A lone tryptophan on a loop marks an otherwise helical binding site on the target, a zinc finger DksA/TraR C4-type domain-containing protein from Ornithinimicrobium. All structures and outcomes here are computed, and none comes from measurement.

Target sequence: MQDQARRQLAARETQIRAQMEALLAPDAELTTAALARCLGESEAIIVEQQTAGTAHTALQEELEQVQRAQQRMAQGRYGVCEVCGTAIPEDRLEVRPWSTRCVQHG

Starting design, a 90-residue minibinder: SDADIIREAKRKVVEKLEKELKGEVYFIVELMIVPAEEEGEPPLLVISIMLLRRDKNGELVLEGQTLIRPYETKEDIDKMIEKFVSLVVN

This is the structural model for those sequences.
Amino acid sequence: MQDQARRQLAARETQIRAQMEALLAPDAELTTAALARCLGESEAIIVEQQTAGTAHTALQEELEQVQRAQQRMAQGRYGVCEVCGTAIPEDRLEVRPWSTRCVQHG
Amino acid sequence: SDADIIREAKRKVVEKLEKELKGEVYFIVELMIVPAEEEGEPPLLVISIMLLRRDKNGELVLEGQTLIRPYETKEDIDKMIEKFVSLVVN
């Protein structure tokens, strides 16, 4: 359980860093082309710029959450709600290993 | 190969999501394999999505979902894909 969670947290951290780097890549045209297919050319250009900033912010927030879960694991507190101290349900951790709160406080 | 696993799994995920989301949602699906670090340890498959949709006010909303699981067989991957699609749709 905890060893798998450690691997999952590290994997998500790696993926987030790669995703943030890809948002800055000069060959992000695949995203632009897909947006143009859905929205039209001029709207796709505006959406691409807004979406890249929004996606970067969301990824940064998730990275911080993953790092917080890693910190709690190092402190021996993984799987325990940071607000009330009750156990975080296993099915919640299975889906989102970086959860630090139970369903009530999530 | 890992590239073949990713290509096949991505195709299945995209096909299922296009059917379930009815074409009104733009999404990007990304997959990654994390190799075993030690002998006897299975690799991890990472599936993530970023969805862009318009809300009822016409504003664009970005949503994300990720699922990360160890796998040993093609059946493990197929079960993971079904779970992932369910998480995204529901």

The binder presents three strands to the target. Its T66 and I68 rest against that tryptophan, W98, and target R12, while its E30 and S48 hydrogen-bond to target Q19. This design is the first lead, and each candidate is made from and compared with the current lead.

## Candidate 1

L52→V, L60→V and T66→Q together are far inferior by the score. In the lead, binder L60 contacts target V47, L52 grazes the target, and T66 hydrogen-bonds to target R12. The candidate has no reliable pose. Shortening two leucines may loosen the packing, but their effect cannot be separated from that of Q66.

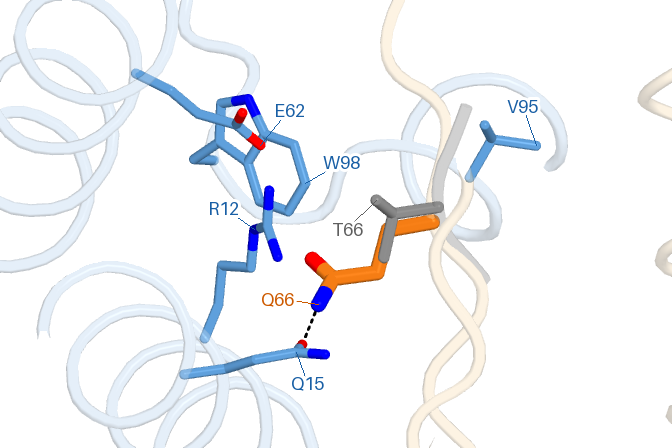
T66→Q near target R12 and W98, with the old side chain gray, the new one orange and target residues blue. These views use one predicted model apiece and draw its polar contacts as dashes; the text follows the consensus of the predictions, so the two can differ.

## Candidate 2

V34→M is expected to enhance affinity and gives a new lead. Both side chains contact target A11, but binder M32 now reaches A11 too, L44 meets target Q8, and E37 forms a salt bridge with target R6. The longer, flexible methionine may let the sheet settle differently against the helix.

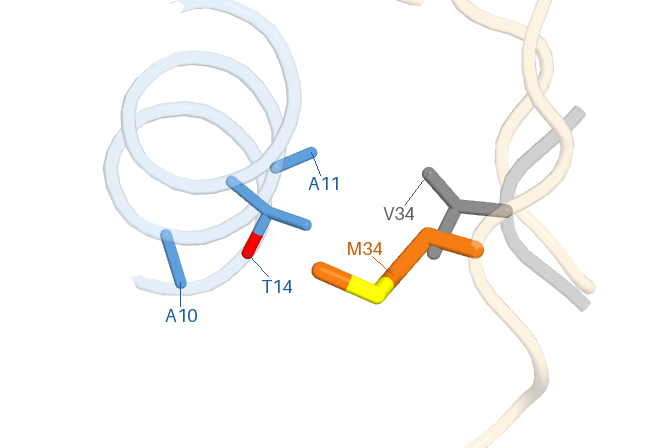
V34→M beside target A10, A11 and T14.

## Candidate 3

Y26→F leaves the modelled interaction about the same and is not kept. The tyrosine lies against target A34, and phenylalanine adds target L35, to no evident benefit. The hydroxyl appears dispensable.

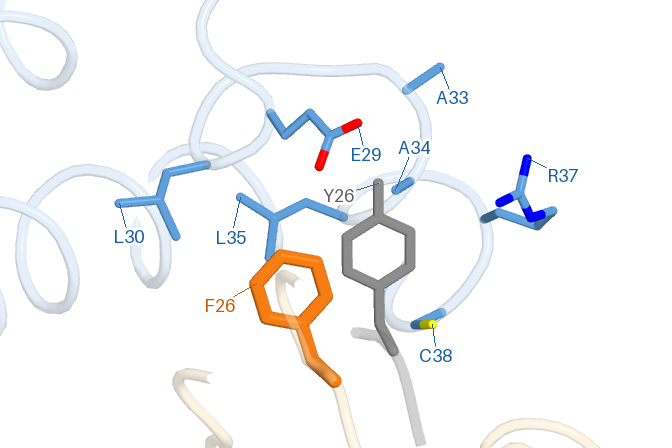
Y26→F near target A34, L35 and C38.

## Candidate 4

With M32→N and L67→Y, the design is much less likely to bind, by the model. Binder M32 covers target A11, T14 and Q15 in the lead, while L67 has no stable contact. The candidate cannot be placed confidently, so neither mutation's role is clear.

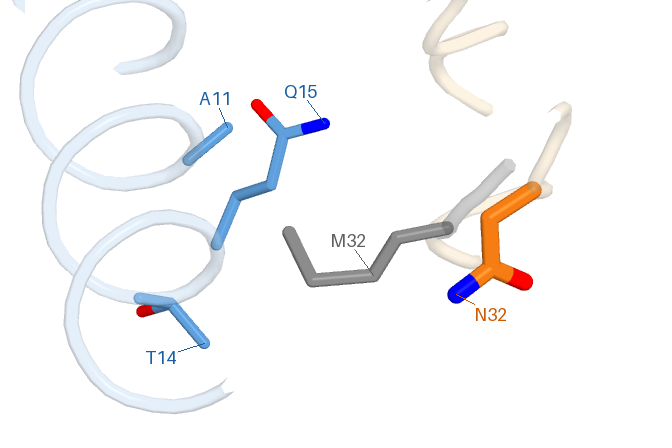
M32→N beside target A11, T14 and Q15.

## Candidate 5

E30→Y, M32→I and L44→W make the modelled interaction much weaker. All three alter contacts with one target helix: E30 with Q19, M32 with A11, T14 and Q15, and L44 with R7 and Q8. No dependable pose emerges, possibly because two new aromatic rings crowd this face.

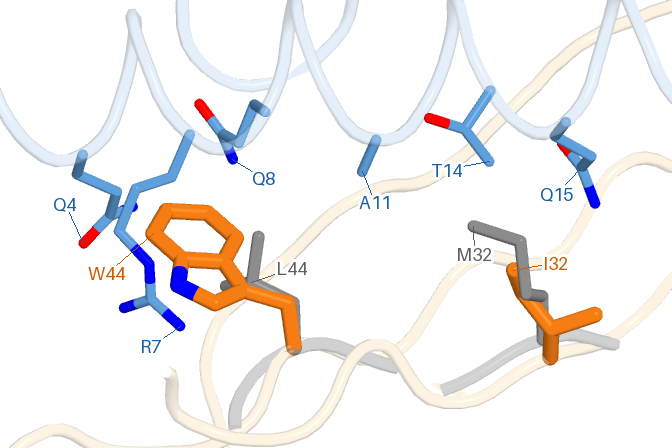
L44→W and M32→I, laid onto the lead's pose, near target R7, Q8, A11 and Q15.

## Candidate 6

E30→I with E37→Q is expected to reduce affinity sharply. Isoleucine cannot reproduce the hydrogen bond from binder E30 to target Q19, and neutral glutamine cannot form E37's salt bridge with target R6. Either loss could contribute to the lack of a credible complex.

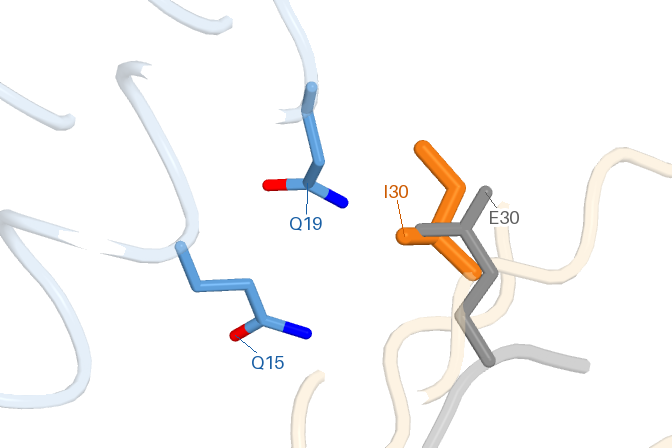
E30→I beside target Q15 and Q19.

## Candidate 7

The pair E30→Q and L44→I is far inferior by the score. The original residues meet target Q19 and target R7 and Q8, respectively. Although both mutations look conservative, the pose becomes uncertain, perhaps through lost charge or added branching near the backbone.

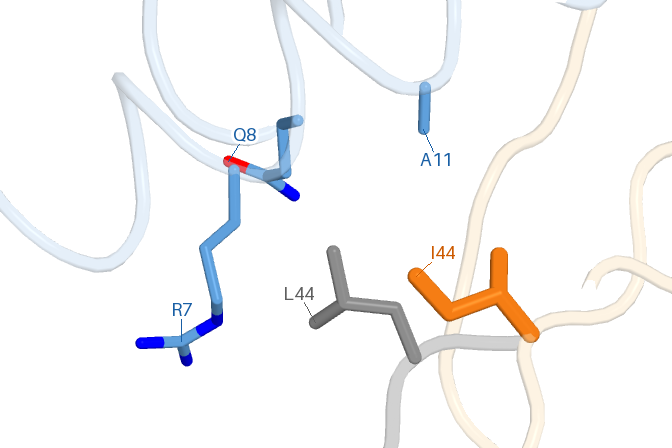
L44→I beside target R7, Q8 and A11.

## Candidate 8

After M32→Y and R54→M, the modelled interaction gets much weaker. Where M32 spans target A11, T14 and Q15, tyrosine only brushes Q15. Binder position 54 loses its faint contact with target L39, and the salt bridge from binder E37 to target R6 disappears. Poorer packing at position 32 is a plausible contributor.

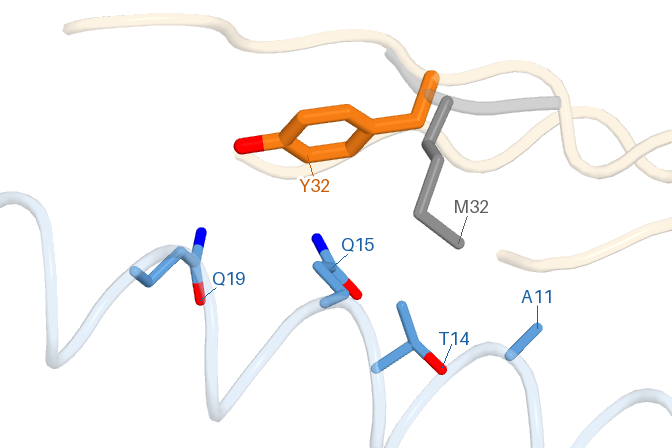
M32→Y near target A11, T14, Q15 and Q19.

## Candidate 9

I68→W makes the design far less likely to bind, by the model. Binder I68 fits against target Q8 and R12, with a backbone hydrogen bond to Q8. Tryptophan yields no trustworthy pose, suggesting that its ring is too large for this space.

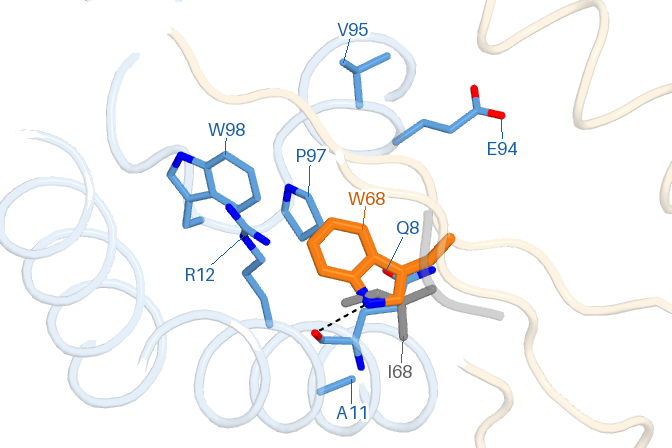
I68→W near target Q8, R12 and W98.

## Candidate 10

Y26→E, M32→F and I68→Y are expected to reduce affinity greatly. They replace side chains that contact target A34, the A11 to Q15 stretch, and Q8 and R12, respectively, and no convincing complex results. A ring at binder position 68 may again be too bulky, though it is not isolated here.

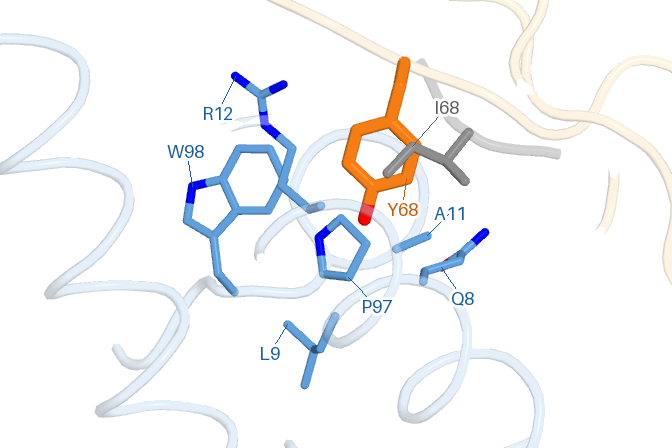
I68→Y near target Q8, R12 and W98.

## Candidate 11

E24→D plus Q65→R is inferior by the score. Neither acid at binder position 24 steadily contacts the target, and R65 loses the glutamine's marginal contact with target V95. Packing also disappears between binder V46 and target Q15, and binder L87 and target V95, suggesting an indirect effect.

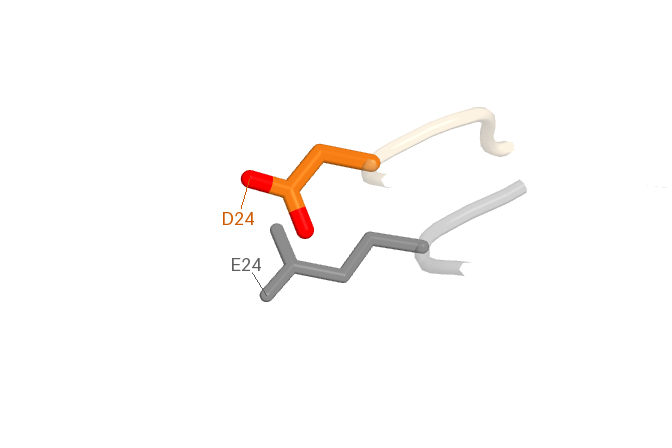
E24→D, with no target residue close enough to be drawn.

## Candidate 12

L62→K makes the modelled interaction far weaker. The leucine sits against target T54 and A55, whereas the lysine variant has no well-defined pose. This small, largely nonpolar patch probably offers nothing to compensate for burying a charge.

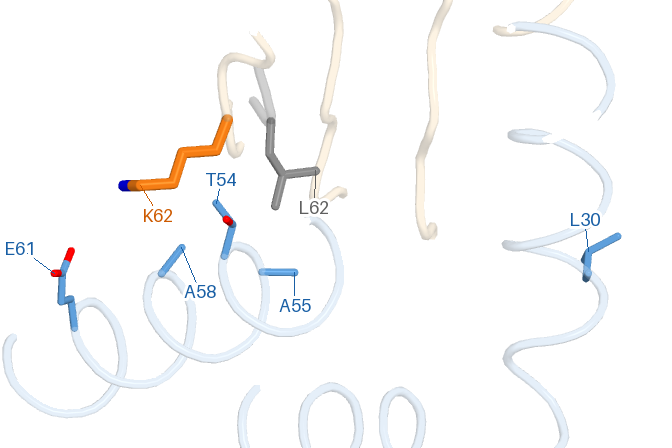
L62→K near target T54, A55 and A58.

## Candidate 13

With M34→V and P35→W, the design is far inferior by the score. In the lead, M34 contacts target A11 and P35 skims target R7, but the candidate's placement is unreliable. Since the starting design accommodates V34, tryptophan is the likelier cause.

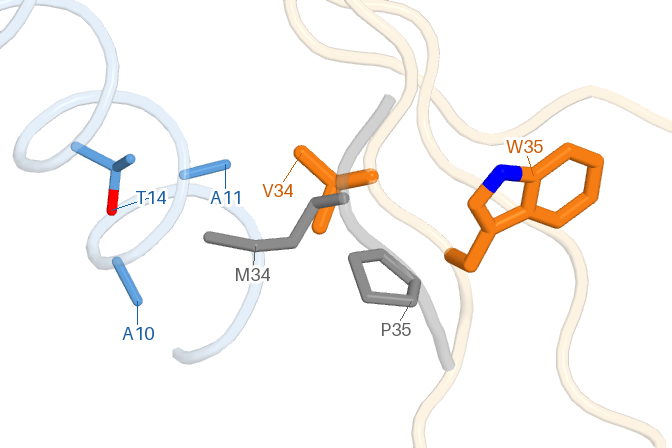
M34→V and P35→W near target A10, A11 and T14.

## Candidate 14

M32→F and R69→Y are expected to reduce affinity substantially. F32 keeps target Q15 but loses A11 and T14, while Y69 hydrogen-bonds to target E94 in place of arginine's packing. Binder I68 gains target A11, and L44 loses target Q8. The new contacts apparently do not offset the losses.

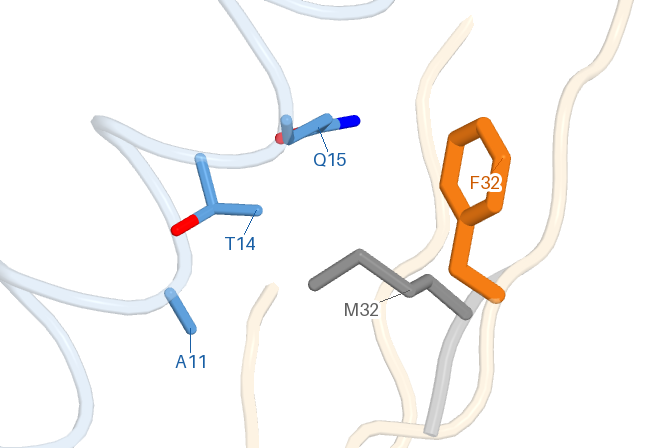
M32→F beside target A11, T14 and Q15.

## Candidate 15

With M32→N and P35→V, the modelled interaction gets much stronger, and this becomes the current lead. N32 gives up methionine's contacts with target A11 and T14, but hydrogen-bonds to Q15 through both backbone and side chain, and lies against Q15 and Q19. V35 loses proline's slight contact with target R7.

Elsewhere, binder F27 gains target T31 and A34, and E30 packs against target Q19. Binder Y26, M34 and E37 release target A34, A11 and R6, respectively. An amide suits the two glutamines, yet the same asparagine appears in the much weaker candidate 4. Its value therefore seems to depend on context, perhaps on replacing a proline that constrains the strand.

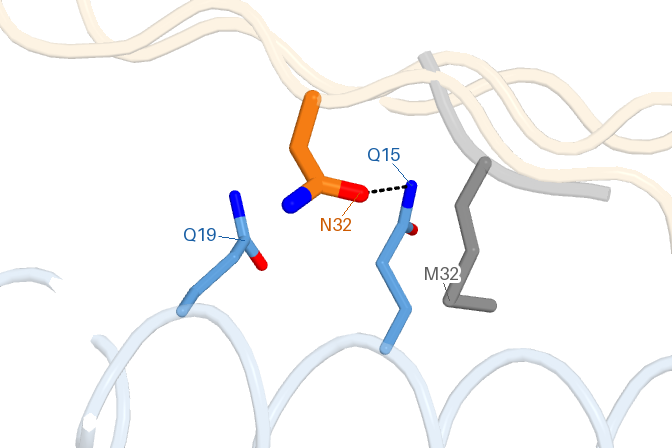
M32→N beside target Q15 and Q19, with the old binder laid onto the new pose.

## Candidate 16

V14→I, L67→Y and M80→I are together superior by the score, and all are carried forward. Unlike leucine, Y67 steadily engages the target, packing against E94 and hydrogen-bonding to it. Binder positions 14 and 80 make no lasting target contact before or after.

Binder A36 gains a backbone hydrogen bond to target R7, L87 meets target V95, and F27 trades target T31 for C38. Y67 offers the most direct explanation, but it is not isolated and also occurs in candidate 4.

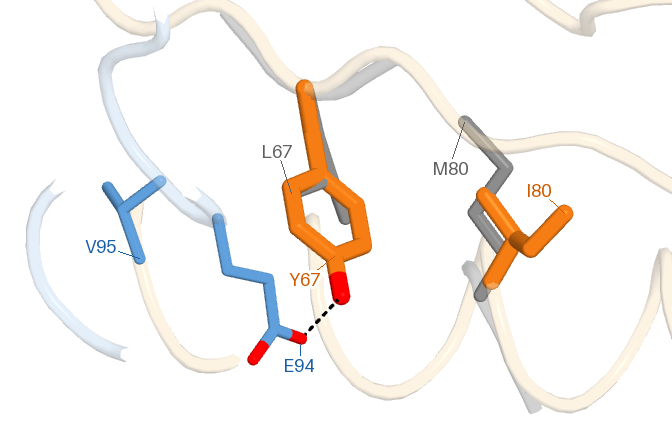
L67→Y and M80→I with target E94 and V95.

## Candidate 17

L44→K, V46→F and L52→E leave the design much less likely to bind, by the model. In the current lead, L44 contacts target R7 and Q8, V46 packs against target Q15 with a backbone hydrogen bond, and L52 meets target T51. No secure pose remains. Repulsion near R7, crowding near Q15 and a buried charge near T51 are all possible causes.

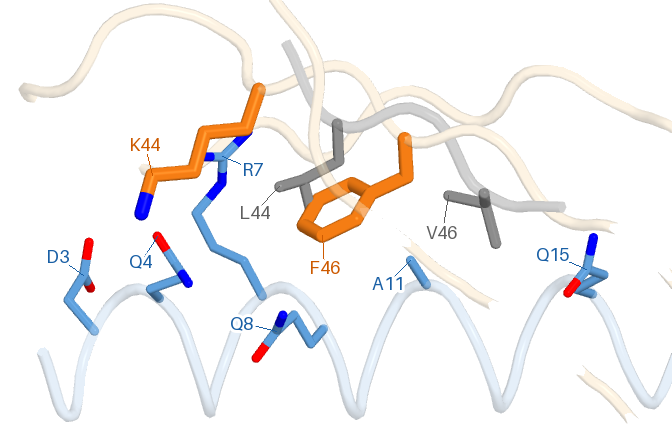
V46→F and L44→K, laid onto the lead's pose, near target R7, Q8 and Q15.

## The resulting design

Candidate 16 is best overall, far superior to the start by the score, with a confidently predicted interface. It carries V14→I, M32→N, V34→M, P35→V, L67→Y and M80→I.

Final sequence: SDADIIREAKRKVIEKLEKELKGEVYFIVELNIMVAEEEGEPPLLVISIMLLRRDKNGELVLEGQTYIRPYETKEDIDKIIEKFVSLVVN

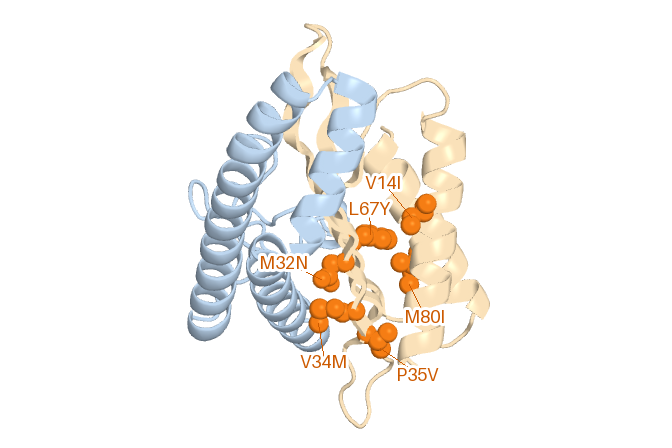
The final complex, with the target pale blue, the binder pale orange and side chains that differ from the start as orange spheres.

The predictions favor a sheet with compact polar side chains facing target R12, Q15 and Q19: binder N32, S48 and T66, with N32 favored in combination with V35. Around them they favor aliphatic residues, with binder L44, V46 and I68 along the same helix, and M50, L52 and L62 against target T51 to L59. At the edges, binder F27 covers target A34, L35 and C38, and Y67 offers target E94 a hydrogen bond. M34 is the only mutation shown to help on its own.

The clearest things to avoid are tryptophan at binder position 68 and lysine at 62. Aromatic rings at 32 and replacements of E30 or L44 are also disfavored, although that evidence comes only from combined mutations.